Scientist: The target is a DUF5655 domain-containing protein from Cellulomonas.

Target sequence: MTIRTGEGKGLARVIVASDRRARPDPGRVAERARRRTIVRMADDAPRTWTVDDHLRDADPAHVELWHRVVALVEACGPVTVLAHQTTVTFAGERRGFAGARPTRHGVDGFLDLQRPLGPDRRIRRVSPYTKRLFVHQFRVTSADDLDDAFEGWVREAYAVGAGAHLR

Starting minibinder: MEKTLVAIIEYYHNGNKMYAAIFKKDGKYYVEISDPDEYKENPYSKDKAYTLEKIKYLPMLYRLVKEVIKELEEE

A model of the two together, with the target as the first chain:
């Protein structure tokens, strides 16, 4: 089965389950279904994004705040900084765990945590994400927002980047 | 009745390979999102399958899931 998304560049592969609903064997995985690939064909060369693509037109005060967020992330340990079209993300040994970009409001970003946080004015949305993780969309507007609690959340996310959610 | 797996989408989000397993129960569709390590550990975990409404905040995935469901229903 070939499926066209009609959206920007992306590659997706679809594995269609052919088994009818029956009492599943606990030891079996339904990945025996015939494999399908959704391919978005692009006419252009792949685009490369940089951190500067996110910073160069932003408010200098918000760029400085962004650097403070990055410093908290890097203080946790080794991290890979990756630029995408939509944001800048941070990856640990096992996976990405956070992202941040400067916006007109301050710094917007996300943290992948093993638990949903309770109410906090810096957390704009908490959403279920993967089987073990909740994504927290944050906005910080000043250096005062980067307190011990926020730093603790960054450390929790860094642990996810190292695979803490798998234990 | 339990949710029945109907498809798995392998896709990329922010450079990370991800899996979205699509289930059907009583005419409704559900999606379970996993990273590769979570997928290998337990590729069939009905407890964390979300309604389509709950994944709207991921617009690319939401559209992919809707397209897959459309194609499945046309077969």
């Amino acid at each position: 089965m070939t499926i066209r998304t009609g959206e920007g560049k992306g590659l997706a592969r679809v594995i269609v389950a052919s088994d009818r609903r029956a009492r599943p064997d606990p030891g079996r995985v339904a990945e025996r279904a015939r494999r399908r690939t959704i391919v978005r064909m692009a006419d252009d060369a792949p685009r490369t994004w940089t951190v500067d693509d996110h910073l160069r037109d932003a408010d200098p005060a918000h760029v400085e705040l962004w650097h403070r967020v990055v410093a908290l992330v890097e203080a946790c340990g080794p991290v890979t900084v990756l630029a995408h079209q939509t944001t800048v993300t941070f990856a640990g040994e096992r996976r990405g765990f956070a992202g941040a970009r400067p916006t007109r409001h301050g710094v917007d970003g996300f943290l992948d945590l093993q638990r949903p946080l309770g109410p906090d004015r810096r957390i704009r949305r908490v959403s279920p994400y993967t089987k073990r993780l909740f994504v927290h969309q944050f906005r910080v507007t000043s250096a005062d927002d980067l307190d011990d609690a926020f730093e603790g959340w960054v450390r929790e996310a860094y642990a996810v980047g190292a695979g803490a959610h798998l234990r | 009745m339990e949710k029945t797996l109907v498809a798995i989408i392998e896709y990329y989000h922010n450079g990370n390979k991800m899996y979205a397993a699509i289930f059907k129960k009583d005419g409704k569709y559900y999606v379970e999102i996993s990273d590769p390590d979570e997928y290998k550990e337990n590729p069939y975990s009905k407890d964390k399958a979300y309604t389509l409404e709950k994944i709207k905040y991921l617009p690319m995935l939401y559209r992919l899931v809707k397209e897959v469901i459309k194609e499945l229903e046309e077969e």

Colleague: All the structures and outcomes here are computed predictions, so real binding may differ.

Scientist: What happens with lysine in place of the binder's Tyr50?

Colleague: That mutant ranks worse, so the starting design remains the parent, the best design so far. The loop tyrosine rests against target Pro128 and hydrogen-bonds to the backbone of target Thr130. Lysine keeps the first contact but loses the bond, which may explain the decline.

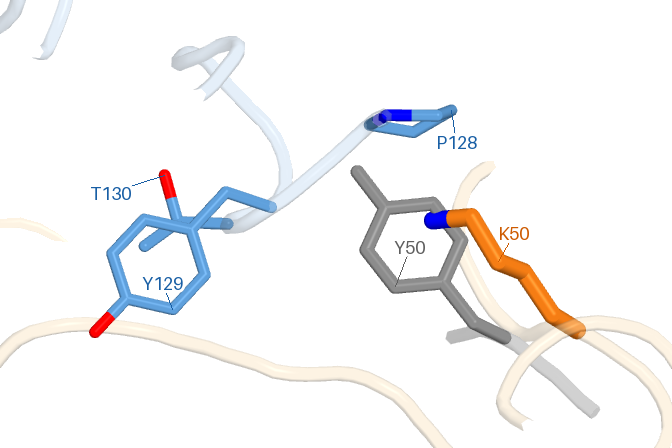
Lysine (orange) in place of binder Tyr50 (gray), with target Pro128, Tyr129 and Thr130 (blue). The close-ups each come from a single predicted structure, whose polar contacts are dashed; the text goes by what most predictions agree on, which may be fewer bonds.

Scientist: And lysine in place of Arg63, in the binder's third helix?

Colleague: Predicted affinity is essentially unchanged, and the parent stays. Arginine only grazes target Thr5 and Glu7, while lysine makes no lasting contact, so there seems little to lose. Elsewhere, binder Val68 reaches target Met1.

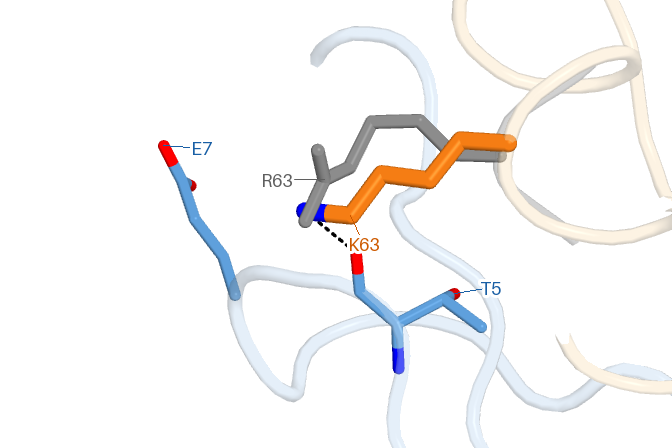
Lysine in place of binder Arg63, with target Thr5 and Glu7.

Scientist: What about lysine in place of Thr4, valine in place of Met18 and glycine in place of Asp35?

Colleague: This mutant ranks far worse, with no reliable binding arrangement. In the parent, Met18 lies against target Tyr129, and Asp35 forms a salt bridge with target Arg95 and a hydrogen bond with target His165. Binder Thr4 has no regular partner. Losing the loop's carboxylate could be costly, but the three effects cannot be separated.

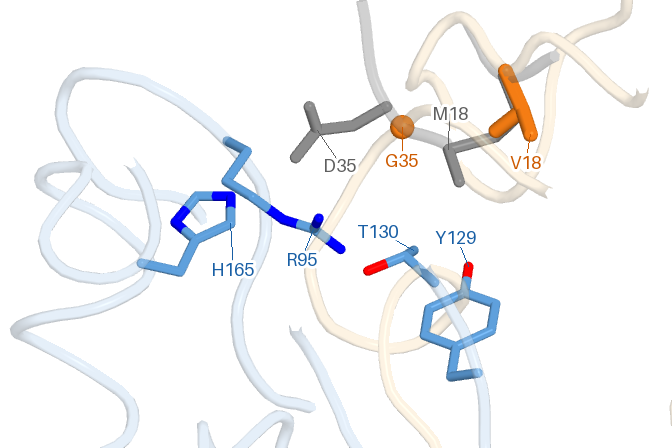
Glycine in place of binder Asp35 and valine in place of Met18, overlaid on the parent's pose, with target Arg95, Tyr129 and His165.

Scientist: How about valine in place of Tyr12, with lysine in place of Tyr57?

Colleague: Predicted affinity increases, and this becomes the parent. Either residue at binder position 12 only brushes target Leu11. In the second helix, Tyr57 touches target Ser127 and Val135 and bonds to the backbone of target Pro128, whereas Lys57 makes backbone hydrogen bonds with target Arg125 and Ser127. The binder shifts, giving up Val6's backbone bond with target Ala17. The new seating may suit the target better, though neither substitution can take sole credit.

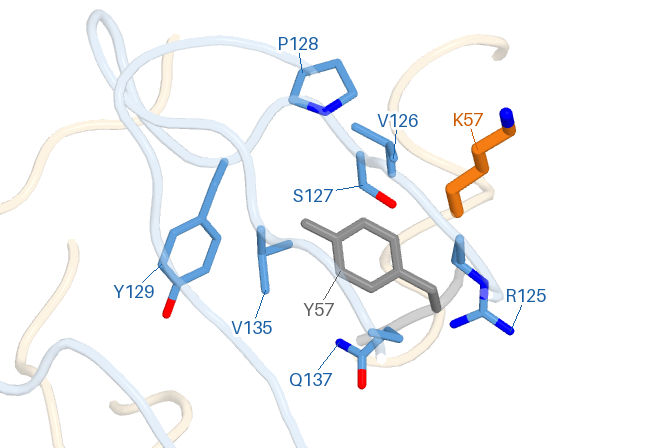
Lysine in place of binder Tyr57, with target Arg125, Ser127, Pro128 and Val135.

Scientist: What comes of tyrosine in place of Ile9 and alanine in place of Val12?

Colleague: A large decrease in predicted affinity. Both sit in the binder's first strand. Tyr9 meets target Val14 more fully than isoleucine does, and Ala12 still skims target Leu11. However, the binder moves, and Tyr50 and Lys57 lose their hydrogen bonds to target Thr130 and Ser127, respectively. A local gain may be costing contacts elsewhere.

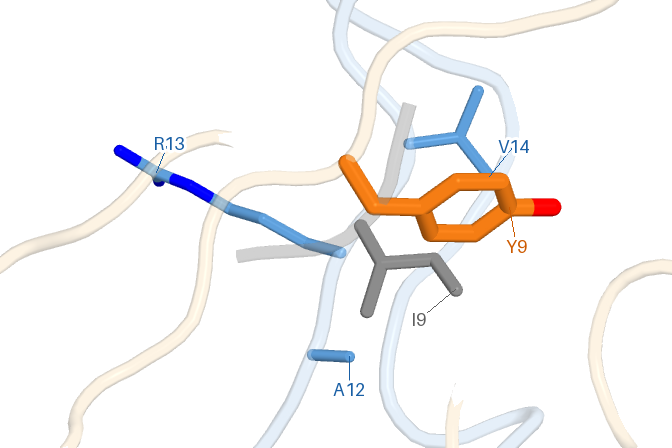
Tyrosine in place of binder Ile9, with target Ala12, Arg13 and Val14.

Scientist: Suppose the binder has isoleucine in place of Glu32 and lysine in place of Tyr50?

Colleague: It ranks worse than the parent. Glu32, in the third strand, pairs with target Lys131, while uncharged isoleucine makes no lasting contact. Lys50 again lacks the bond to target Thr130, and the pose changes. Since Lys50 alone is unfavorable in the starting design, isoleucine need not be responsible.

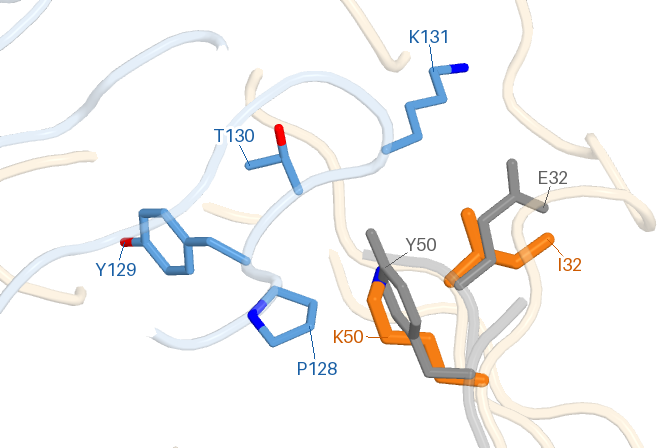
Lysine in place of binder Tyr50 and isoleucine in place of Glu32, with target Pro128, Thr130 and Lys131.

Scientist: And proline in place of His13, with lysine in place of Glu38?

Colleague: Predicted affinity decreases sharply, and the binder's placement becomes uncertain. The parent's His13 touches target Tyr129. Its Glu38, in the first helix, hydrogen-bonds to target Thr130 beside target Lys131 and Arg132. Proline could disrupt the first strand, and lysine could be repelled by those positive neighbors.

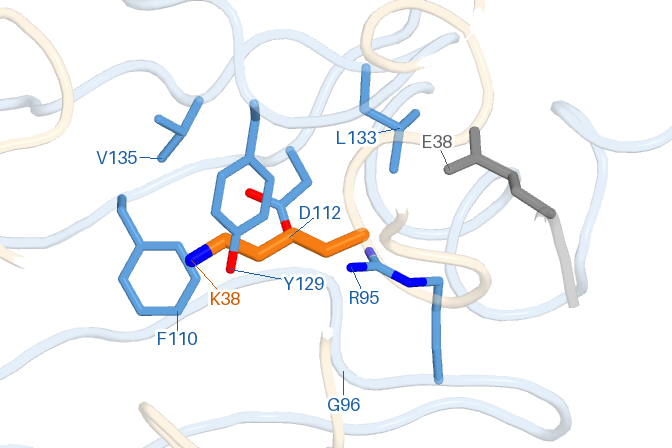
Lysine in place of binder Glu38, overlaid on the parent's pose, with target Arg95, Phe110, Asp112 and Tyr129.

Scientist: What does isoleucine in place of Tyr19 do?

Colleague: It ranks better and is carried forward. Neither side chain at this second-strand position consistently touches the target, so direct contacts don't explain the gain. The effect may be indirect: binder Val6 regains its backbone bond with target Ala17, Asn16 bonds to target Tyr129, and Met18 meets target Thr130, although Glu38 loses a backbone bond with target Lys131.

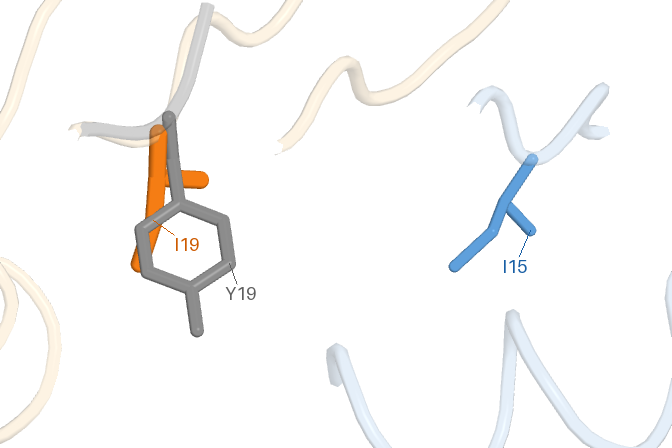
Isoleucine in place of binder Tyr19, with target Ile15.

Scientist: How does the binder fare with valine in place of Glu10, leucine in place of Pro43 and methionine in place of Pro59?

Colleague: It ranks much worse, and no dependable pose emerges. The parent's Glu10 holds target Arg13 through both backbone pairing and a salt bridge, and valine cannot supply the charge. The prolines have little or no target contact but may help shape the binder, so the cause is unresolved.

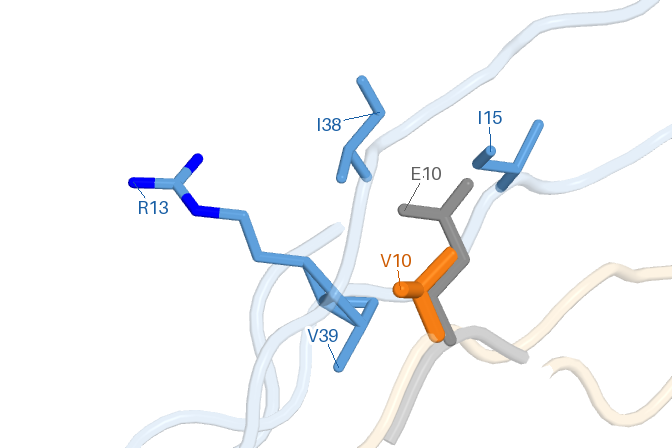
Valine in place of binder Glu10, with target Arg13 and Ile15.

Scientist: What about tryptophan in place of Glu38?

Colleague: Predicted affinity decreases steeply, leaving no trustworthy picture of the complex. Glutamate bonds to target Thr130 while fitting among target Lys131, Arg132 and His165. A bulky, neutral ring probably suits neither the space nor the charge. As a lone substitution, it shows that this position matters in the predictions.

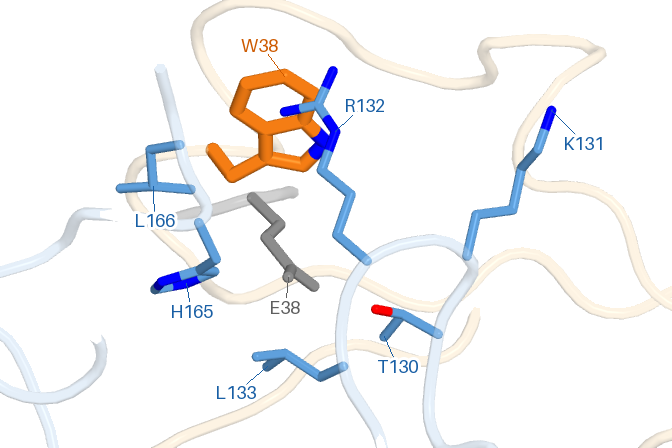
Tryptophan in place of binder Glu38, with target Thr130, Lys131, Arg132 and His165.

Scientist: And glutamine in place of Gly15, with asparagine in place of Arg63?

Colleague: That pair ranks far worse, with the binder's position unresolved. In this parent, Arg63 hydrogen-bonds to the backbone of target Arg4 and Thr5, which shorter asparagine might not reach. Gly15 just brushes target His84, and its loop might accommodate glutamine poorly. Either could contribute.

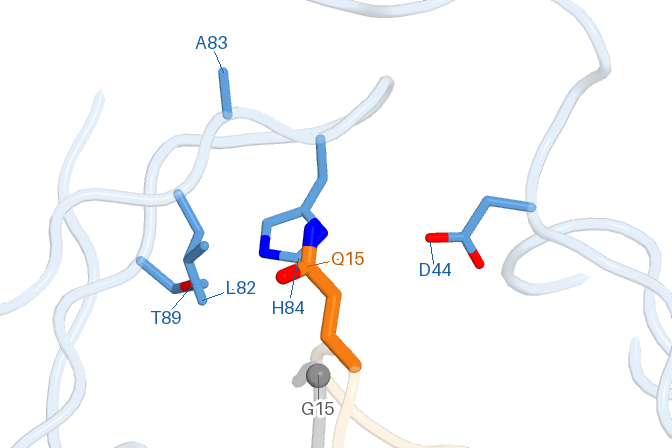
Glutamine in place of binder Gly15, overlaid on the parent's pose, with target His84 and Thr89.

Scientist: What is the effect of arginine in place of Lys48?

Colleague: Predicted affinity decreases. Both loop side chains lie against target Lys131, and arginine adds a hydrogen bond to its backbone. The contacts don't account for this result: an extra bond does not guarantee a better design.

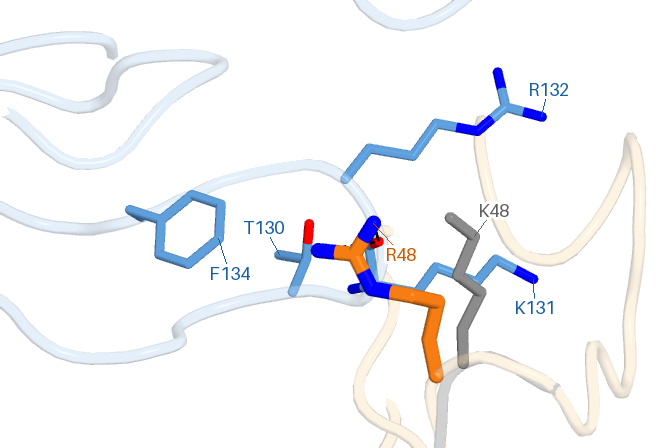
Arginine in place of binder Lys48, with target Thr130, Lys131 and Arg132.

Scientist: Take leucine in place of Pro43, isoleucine in place of Tyr44 and tyrosine in place of Lys57. What happens?

Colleague: The mutant ranks worse. Leu43 gains contacts with target Lys131, Arg132 and Leu166, while Ile44 loses tyrosine's contact with target Pro24. Tyr57 trades the backbone bonds with target Arg125 and Ser127 for a bond to target Pro128. The binder also shifts, and Asn16 loses its bond to target Tyr129. The losses apparently outweigh the gains.

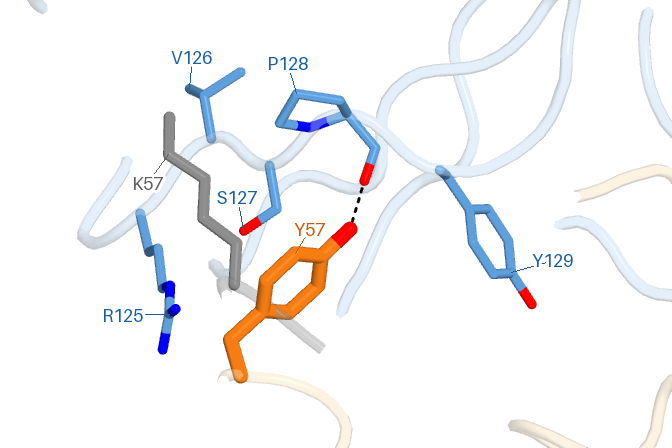
Tyrosine in place of binder Lys57, with target Arg125, Ser127 and Pro128.

Scientist: What about tyrosine in place of Ile19, alanine in place of Glu32 and asparagine in place of Leu58?

Colleague: Predicted affinity increases, and all three pass into the new parent. Tyr19 now touches target Ile15, while Ala32 gives up the salt bridge with target Lys131. Where Leu58 leans on target Ser127, asparagine's polar amide bonds to the backbone of target Pro128. The first strand's pairing also changes: Val6 switches from target Ala17 to Ser18, and Ile8 adds a backbone bond with target Val16. Binder Tyr50 loses its bond to target Thr130, so that bond is dispensable here. Better backbone bonding may explain the gain, but no single substitution is isolated.

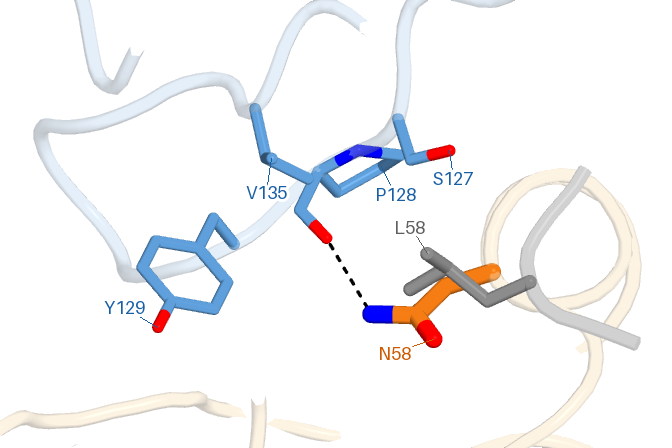
Asparagine in place of binder Leu58, with target Ser127, Pro128 and Tyr129.

Scientist: And tyrosine in place of Ile33, lysine in place of Glu38 and glutamine in place of Glu41?

Colleague: Together they rank far worse, without a credible bound pose. The parent's Ile33 lies along target Pro128 to Thr130 and pairs with the backbone of target Lys131. Its Glu38 bonds to target Thr130, and Glu41 forms a salt bridge with target Arg132. Adding bulk while removing both acids probably mismatches this positive patch.

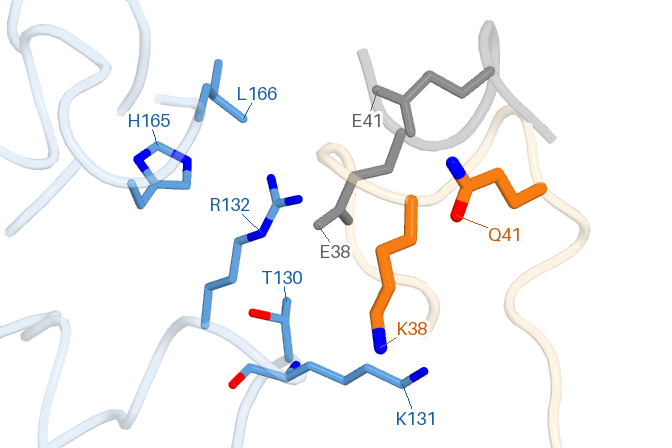
Lysine in place of binder Glu38 and glutamine in place of Glu41, with target Thr130, Lys131 and Arg132.

Scientist: What follows from arginine in place of Glu38, arginine in place of Tyr39 and threonine in place of Ser45?

Colleague: Predicted affinity decreases greatly, and the mutant cannot be placed with confidence. In the parent, Ser45 hydrogen-bonds to target Lys131, Tyr39 skims target Ile15, and Glu38 sits against target Lys131 and Arg132. Charge repulsion is plausible, and every mutant lacking Glu38 has fared similarly, though the other substitutions may contribute.

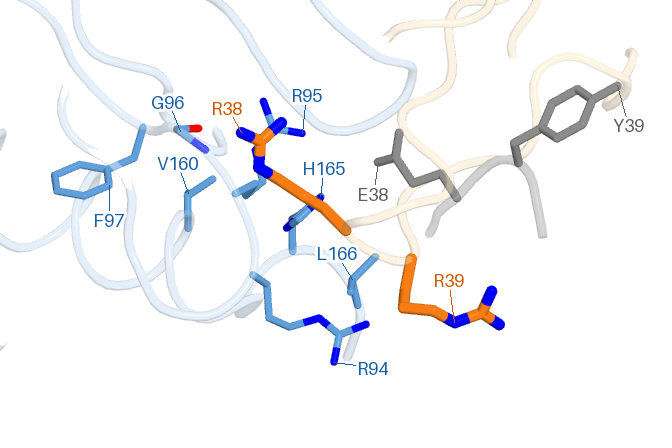
Arginines in place of binder Glu38 and Tyr39, overlaid on the parent's pose, with target Arg94, Arg95, His165 and Leu166.

Scientist: How about serine in place of Gly15 and tryptophan in place of Glu71?

Colleague: The mutant ranks about level with the parent, which is retained. Serine turns a glancing contact with target His84 into a hydrogen bond. In the third helix, tryptophan keeps glutamate's contact with target Met1 and also reaches target Val14 and Arg34. These additions bring no clear net benefit.

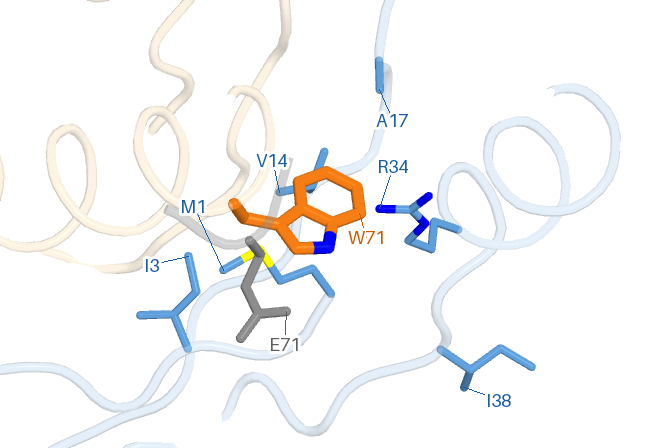
Tryptophan in place of binder Glu71, with target Met1, Val14 and Arg34.

Scientist: And tyrosine in place of Lys57, glutamate in place of Arg63 and glutamine in place of Glu67?

Colleague: This one ranks far worse. Tyr57 touches target Ser127 and Tyr129 but lacks Lys57's backbone bond to the serine. Glu63 loses arginine's bond to the backbone of target Thr5 and its salt bridge with target Glu7, which may now repel it. Gln67 preserves the contact with target Ile3. Binder Asn16 also loses its bond to target Tyr129, so several losses may add up.

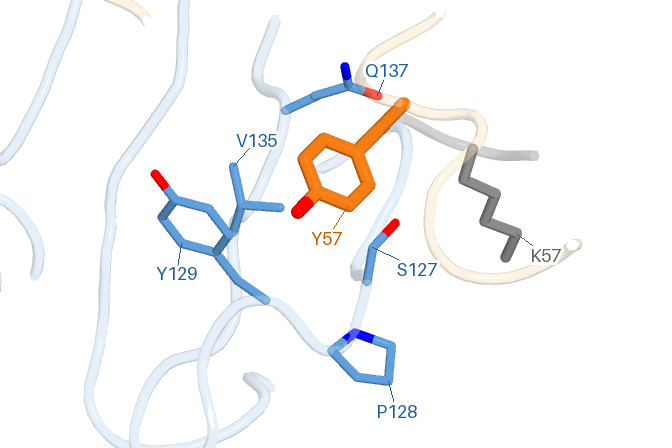
Tyrosine in place of binder Lys57, with the parent overlaid on the mutant's pose, beside target Ser127, Pro128 and Tyr129.

Scientist: Which design is best overall?

Colleague: The current parent, which ranks far better than the start and has a confidently predicted interface. It carries valine in place of Tyr12, alanine in place of Glu32, lysine in place of Tyr57 and asparagine in place of Leu58, with position 19 back to tyrosine.

Final sequence: MEKTLVAIIEYVHNGNKMYAAIFKKDGKYYVAISDPDEYKENPYSKDKAYTLEKIKKNPMLYRLVKEVIKELEEE

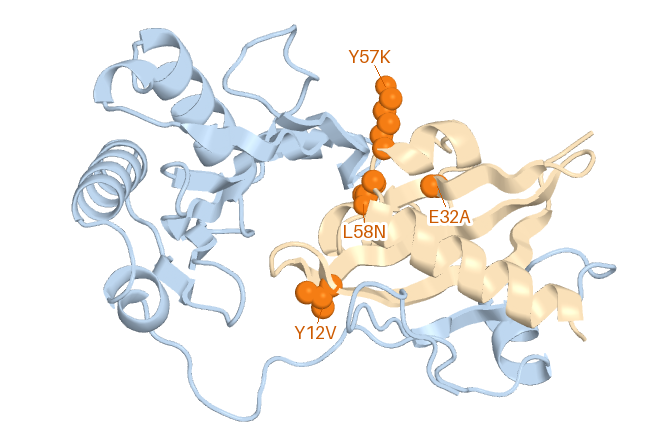
The final complex, with the target pale blue, the binder pale orange and side chains that differ from the start as orange spheres.

Scientist: So what does this target want from a binder?

Colleague: The predictions favor a first strand that pairs with the target's backbone between Arg13 and Ser18. It offers hydrophobic Ile8 and Ile9 to the target's nonpolar side chains, and acidic Glu10 to target Arg13.

They also favor acids at binder positions 35, 37, 38 and 41, facing target Arg94, Arg95, Lys131 and Arg132. Only Glu38 is supported by a lone substitution. Around target Ser127 to Thr130, the favored design combines packing from binder Met18, Ile33 and Tyr50 with hydrogen bonds from binder Asn16, Lys57 and Asn58. A long, positive side chain at binder position 63 appears to suit target Glu7.

The predictions disfavor bulky or positive residues at binder position 38, lysine at 50 and arginine at 48. Proline at 13 and a return to tyrosine at 57 also look unfavorable, though both appear only in combined mutants. Added contacts seem worth little when they displace the hydrogen bonds already seating the binder.